Editing a nanobody against a deazaflavin-dependent oxidoreductase

The starting design was a nanobody that sat with its CDR3 loop and one framework face against the target, a nitroreductase family deazaflavin-dependent oxidoreductase from Terrabacteria group bacterium ANGP1. Nothing here was measured: all structures and binding effects were computational predictions.

Target: MADWNASVIDDFHAKRGKGIGPWGDNLLLLTTRGAKSGQLRTTPLVYHRDGERYVIAASKGGAPTHPGWYHNLVKYRAAEIEVGTEKFKVRATPIPKGVERDRLYEAHGNVFAGFRDYPKKTKRIIPVVILERIR

Starting nanobody: QVQLVESGGGLVQPGGSLRLSCAASGFTFSSYNMNWYRQVPGQGLEWVTSIDTGGSTKYADSVKGRFTVSRDNPKSTVSLQMNSLKPEDTGVYYCMAMRFYSIQNPHWGQGTQVTVSS

Folding the sequences together gives this model.
Amino acid sequence: MADWNASVIDDFHAKRGKGIGPWGDNLLLLTTRGAKSGQLRTTPLVYHRDGERYVIAASKGGAPTHPGWYHNLVKYRAAEIEVGTEKFKVRATPIPKGVERDRLYEAHGNVFAGFRDYPKKTKRIIPVVILERIR
Amino acid sequence: QVQLVESGGGLVQPGGSLRLSCAASGFTFSSYNMNWYRQVPGQGLEWVTSIDTGGSTKYADSVKGRFTVSRDNPKSTVSLQMNSLKPEDTGVYYCMAMRFYSIQNPHWGQGTQVTVSS
């Protein structure tokens, strides 16, 4: 497969953001500005809703380091997401640890049970990021 | 040296059955979600089924009730039982390993051909 990320994004658009592979309706496209490059990068991520808020986890499959998009959001605190057919700007609130992180991460595991296994594979605390639509 | 090797493909008549197998090596199999995708000529890659590290399964609507995915962590294998096969199931079937639900850097096998034709 030449460019898996691009293939997932194309499938997302063709299906209007729903029924996307094993992620179903719980996939969004996150566009961040690179912390060093300044270039926009789009990453498909699983999410869950917490009321009107969108929650993503910097799990990186349980890898020992945080994903690049997490560092981008720590620096810029703003991004654009695409959910279904809607594309809009969001304010990003990283939550690296604590009771709120724990609550949101547990909720993430209710959507995709495999997220419960990631903390067993790494010593880092996996941050979550709250994304809120900017009017 | 990550390697995924599919087997069990072949020619089968409509209504028939096939069992595909995927043997994995070079990585910690129990830490990967396993997937089957298929490529139909002239179409894009289509997700067929997944089984996560805990054994929970998901299926595309087009195969639900006919296909069953399973994994054997001690043997580092994932299998796909395909029953009630239809001509539209024809394609190259790929085993794919994803580290948990990380969407990046999947490992792919080379594929096995399944042909459903009278």

With residues numbered sequentially along each chain, the binder's framework residues Tyr37, Leu45, Tyr94 and Trp108, along with Met96 and Pro106 of CDR3, gathered around the target's Met1 and Trp4. The binder's Trp47 and Lys58 met the loop at target Pro22, while the middle of CDR3 reached from target Trp23 across to Gly61 and the helix carrying Tyr118. A script chose the edits, making each candidate from the running best.

The first candidate, M98S, shortened a CDR3 methionine that rested on the target's Trp23. Against the running best, it was predicted to leave binding about unchanged, and it was not kept. Ser98 made no lasting contact, suggesting that the methionine's packing contributed little.

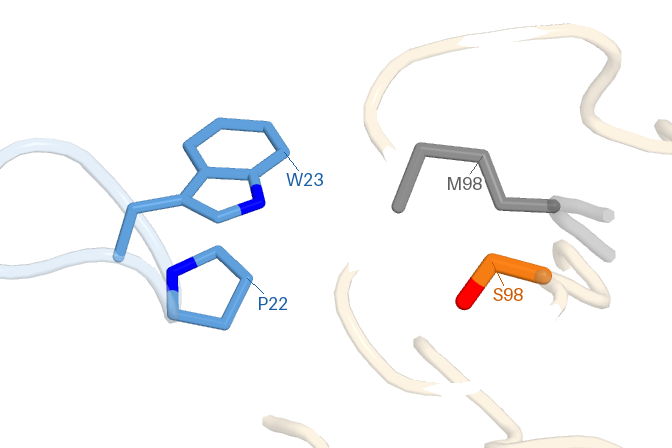
M98S beside target Pro22 and Trp23, with the old side chain in gray, the new one in orange and target residues in blue. These views use one predicted model apiece and draw its polar contacts as dashes; only those that persist from model to model count as bonds in the text.

The next candidate combined R99L and P106S in CDR3. Arg99 had lain against target Gly61 and hydrogen-bonded to its backbone, while Pro106 had touched target Trp4. The pair appeared severely detrimental to predicted binding and was dropped. No reliable pose emerged. Losing a polar side chain or a loop-stiffening proline could have been responsible, but the effects could not be separated.

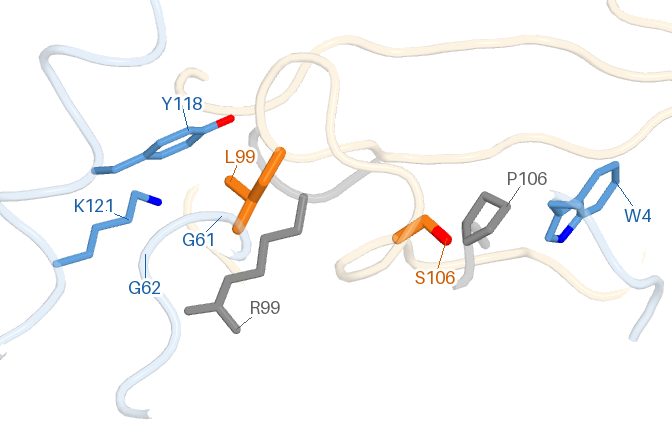
R99L and P106S with target Trp4, Gly61, Tyr118 and Lys121.

I103R replaced a CDR3 isoleucine that nestled among the target's Trp23, Leu27, Pro44 and Leu45 and made a backbone hydrogen bond to Trp4. Modelled with the target, this variant was seemingly a far weaker binder and was discarded. It had no trustworthy placement, probably because a long, charged side chain suited that hydrophobic pocket poorly.

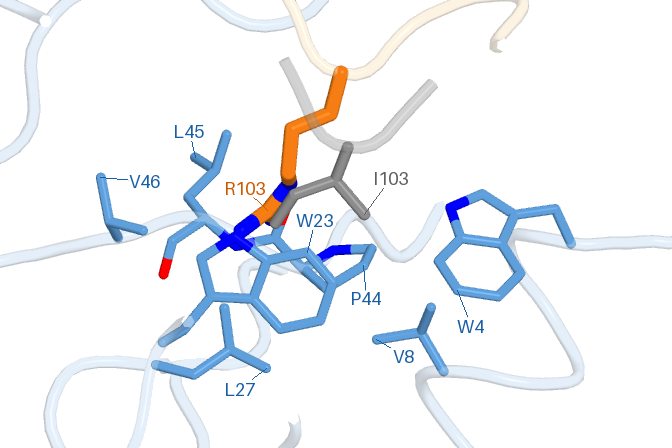
I103R laid onto the earlier design's pose, among target Trp4, Trp23, Leu27, Pro44 and Leu45.

Another candidate paired I103Y, in the same pocket, with Y101M. Tyr101 had touched target Trp23 and Phe112, its backbone bonding to Tyr118. Upon these edits, the complex was predicted to form less readily, so neither was kept. Met101 retained only Trp23, Tyr103 found no stable contact, and neighbouring binder residues shifted. The ring may have been too bulky for the pocket, though either edit could have done the damage.

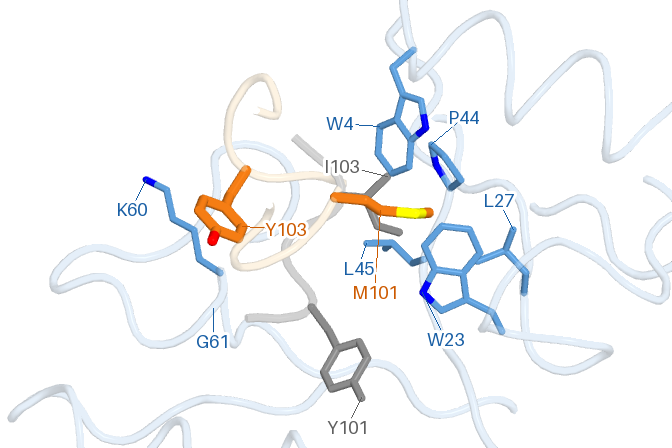
I103Y and Y101M near target Trp23, Leu27, Pro44 and Gly61, with the old binder laid onto the new pose.

R99N put a shorter, neutral side chain in place of the arginine bonded to target Gly61. It was predicted to leave the binder about as good as the running best, which stayed in place. Asn99 preserved the Gly61 contacts and added hydrogen bonds to target Tyr118 and Lys121, without evident benefit. A positive charge therefore seemed unnecessary here.

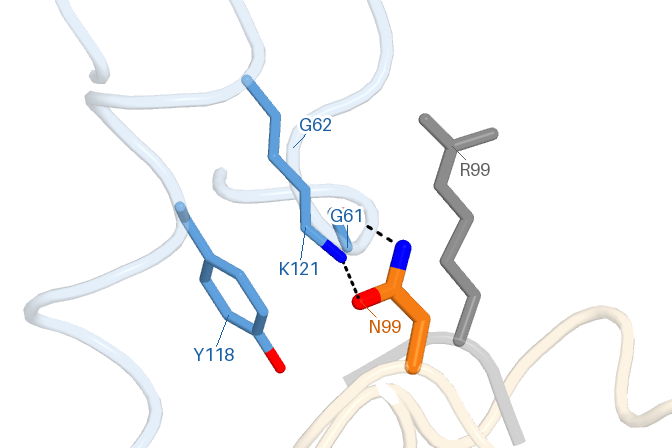
R99N with target Gly61, Gly62, Tyr118 and Lys121.

S102D changed a CDR3 serine that only grazed target Gly61 and Tyr118. It appeared beneficial to computed binding, and this candidate became the running best. Asp102 settled against Gly61 and hydrogen-bonded to its backbone. A carboxylate plausibly suited this loop, which offered backbone NH groups and the positive charge of Lys60.

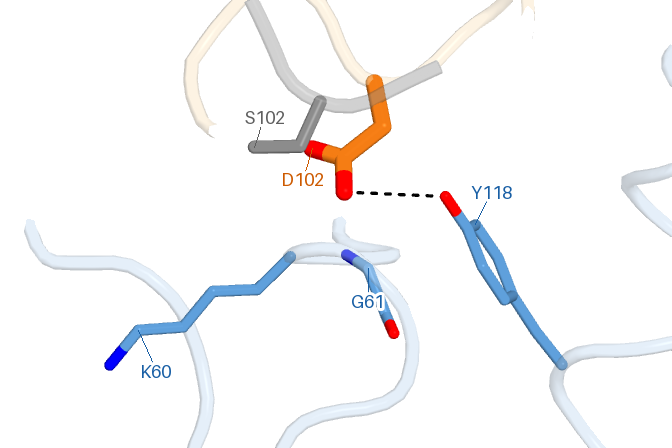
S102D beside target Lys60, Gly61 and Tyr118.

F100W enlarged a CDR3 ring that, in the new running best, lay against target Phe112. The modelled variant was seemingly a weaker binder and was set aside. Trp100 merely brushed target Pro22 and Tyr118, and the binder's Asp102 and Arg99 lost their packing on Gly61 and Lys121, respectively. The larger ring probably could not sit where phenylalanine had.

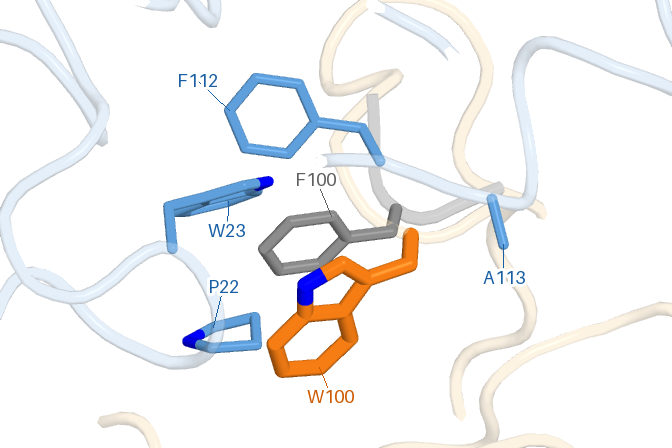
F100W with target Pro22, Trp23, Phe112 and Ala113.

Y101D exchanged a tyrosine, by then resting on target Phe112 and Phe115, for a small acid. Upon this edit, the complex was predicted to form more readily, and it joined S102D in the running best. Asp101 hydrogen-bonded to target Ser59 and Tyr118 while touching Phe115 and Tyr118, and the binder's Phe100 reached target Val46. Despite its aromatic surroundings, the site apparently rewarded a group that could accept bonds from those hydroxyls.

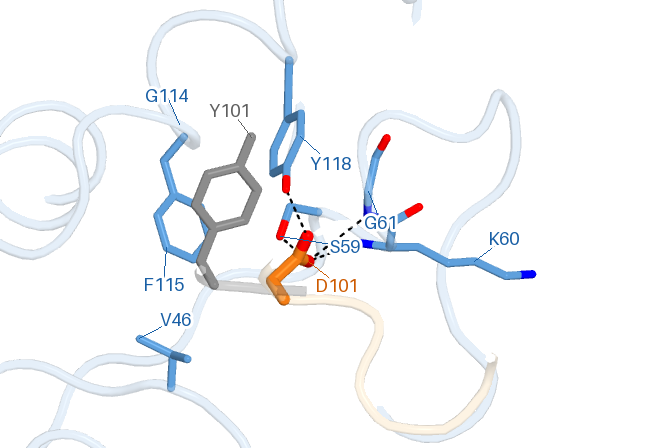
Y101D among target Val46, Ser59, Phe115 and Tyr118.

D101F put a ring in place of the aspartate bonded to target Ser59 and Tyr118. Against the running best, it was predicted to leave a poorer binder, so Asp101 stayed. Phe101 lay against target Phe112, Gly114, Phe115 and Tyr118, but the hydrogen bonds vanished and the binder's Phe100 left Val46. Broader packing seemed a poor substitute for those polar links.

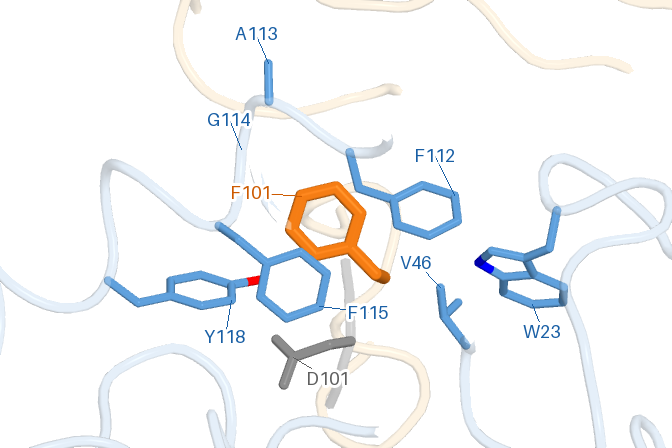
D101F with target Val46, Phe112, Gly114, Phe115 and Tyr118.

D101K reversed the charge of that same aspartate beside target Ser59 and Tyr118. It appeared highly detrimental to modelled binding and was dropped. Lys101 moved to target Trp23, and the binder's Lys58 and Met96 lost their hold on Pro22 and Trp4. Lysine, long and unable to accept hydrogen bonds, probably could not fill the aspartate's role, and the binder shifted as a result.

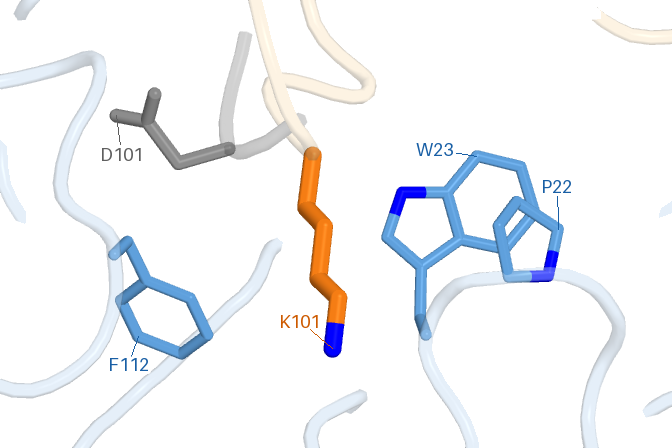
D101K near target Pro22, Trp23 and Phe112, with the old binder laid onto the new pose.

I103Q placed a polar amide where isoleucine touched target Trp23, Pro44 and Leu45. In the modelled complex, the variant was seemingly a much weaker binder, and it was not kept. Gln103 retained the backbone bond to Trp4 and the contact with Trp23, but lost Pro44 and Leu45. Nonpolar packing against that strand seemed to matter even with the backbone anchored.

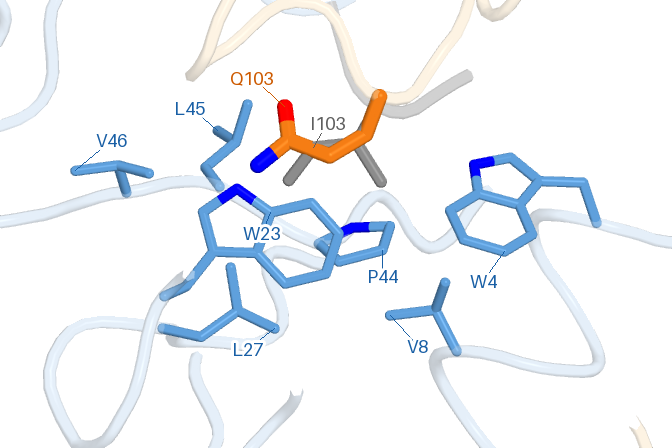
I103Q among target Trp4, Trp23, Pro44 and Leu45.

F100K removed a ring that now touched target Trp23, Val46 and Phe112, at a position whose backbone also bonded to Trp23. Upon this edit, the complex was predicted to form far less readily, and Phe100 stayed. Lys100 turned to a salt bridge with target Asp117, while the binder's Asp101 lost its bond to Ser59. The new charge pair apparently could not repay the vacated hydrophobic patch.

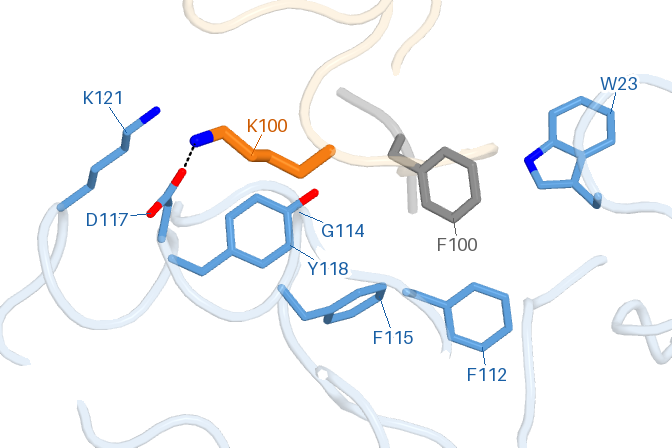
F100K with target Trp23, Phe112, Asp117 and Tyr118.

I103R then came up again, this time on the design carrying both aspartates, with Ile103 against target Trp23, Pro44 and Leu45. It was predicted to leave the binder poorer than the running best and was discarded. Here arginine did find a pose, hydrogen-bonding to target Asn5 and the Pro44 backbone. However, it lost Leu45, and the binder's Phe100 lost Val46 and its bond to Trp23. Accommodating arginine seemed to disturb the neighbouring loop.

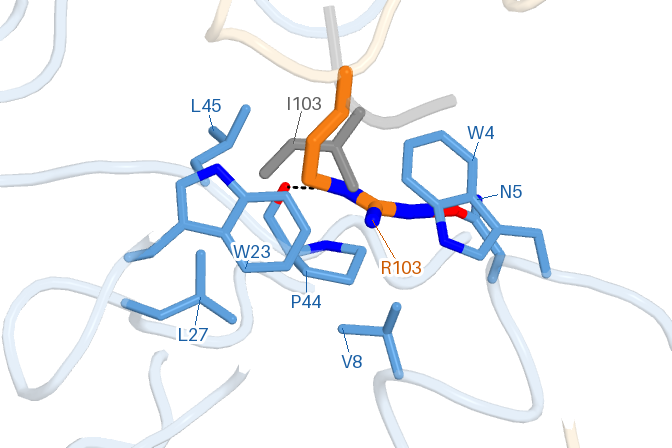
I103R with target Trp4, Asn5, Val8, Trp23 and Pro44.

The following candidate combined N35H, at a CDR1 residue that grazed target Pro22, with I103L in the pocket by Trp23, Pro44 and Leu45. Together they appeared inconsequential for predicted binding and were not carried forward. His35 leaned on Pro22, while Leu103 kept the Trp4 backbone bond and touched Trp23, Leu27 and Pro44. Leucine looked like a workable aliphatic substitute, though it was never tried alone.

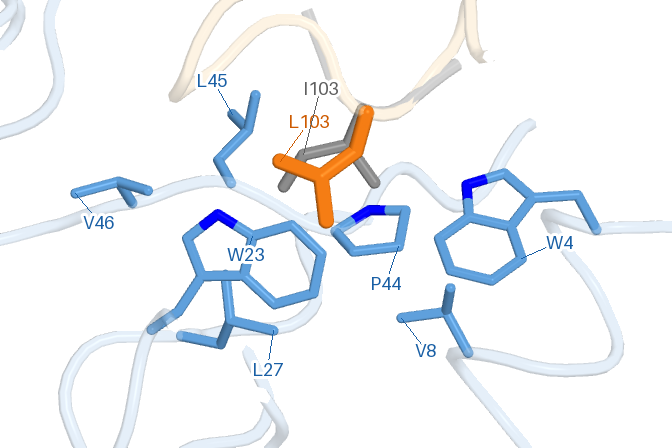
I103L among target Trp4, Trp23, Leu27, Pro44 and Leu45.

D102S restored serine where aspartate lay against target Lys60 and Gly61. The modelled variant was seemingly a weaker binder, so Asp102 remained. Ser102 hydrogen-bonded to the Gly61 backbone but lost the packing. Such a bond alone thus seemed not to explain aspartate's advantage, which may have come from its fit or its charge near Lys60.

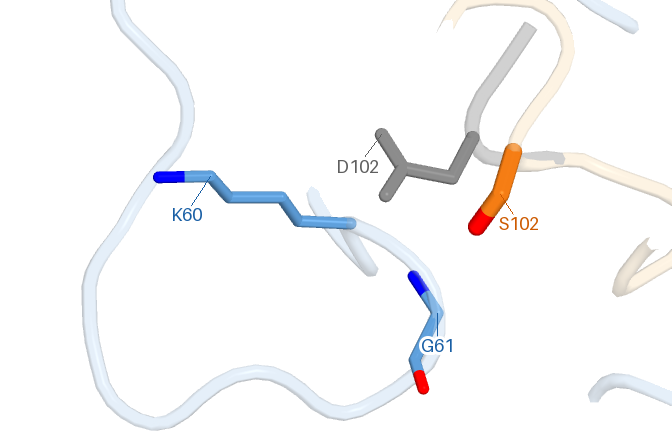
D102S beside target Lys60 and Gly61.

Another candidate joined S31F, at a CDR1 serine with no consistent target contact, to M98L, at the methionine on target Trp23. Upon these edits, the complex was predicted to form more readily, and both entered the running best. Phe31 lay against target Lys121, Leu98 kept Trp23, and the binder's Gln104 gained contact with target Asn5. A ring along lysine's aliphatic stem could have helped, but neither edit could be credited separately.

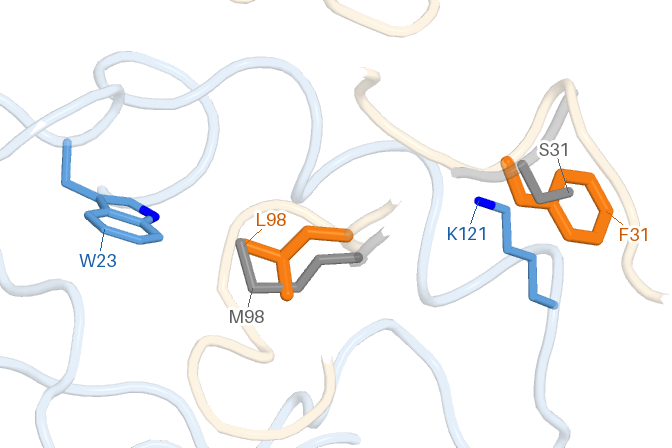
M98L and S31F with target Trp23 and Lys121.

That candidate was the best overall. Carrying S31F, M98L, Y101D and S102D, it had a confidently modelled interface and was predicted to bind far better than the starting design.

Final nanobody: QVQLVESGGGLVQPGGSLRLSCAASGFTFSFYNMNWYRQVPGQGLEWVTSIDTGGSTKYADSVKGRFTVSRDNPKSTVSLQMNSLKPEDTGVYYCMALRFDDIQNPHWGQGTQVTVSS

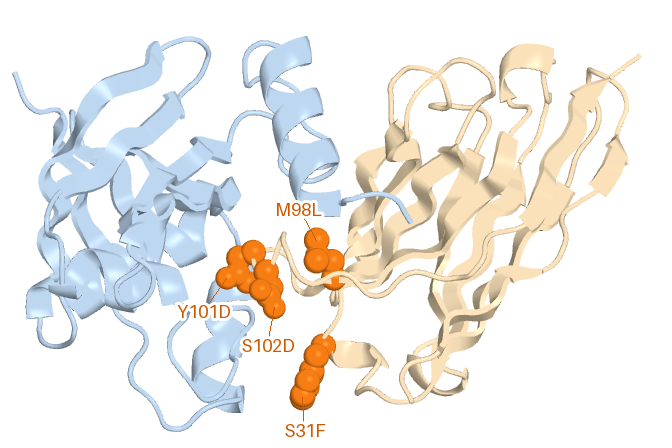
The whole final complex, with the target in pale blue, the binder in pale orange and side chains that differ from the start as orange spheres.

For this target, the predictions favored a CDR3 with an acidic pair between two hydrophobic anchors. Binder position 100 did best with phenylalanine against target Trp23, Val46 and Phe112. Position 103 called for a branched aliphatic side chain, isoleucine or possibly leucine, by target Trp23, Pro44 and Leu45. Between them, aspartate was preferred at 101, bonding to target Ser59 and Tyr118, and at 102, beside Lys60. The framework contacts around target Met1, Trp4 and Pro22 were present in both the starting and final designs.

Binder positions 98 and 99 looked more forgiving, tolerating serine and asparagine respectively, and Phe31 with Leu98 was favored as a pair. The predictions argued against tryptophan or lysine at 100, aromatics or lysine at 101, serine at 102, and glutamine or arginine at 103. Extra contacts were no guarantee of better predicted binding, especially when they came at the expense of the anchors.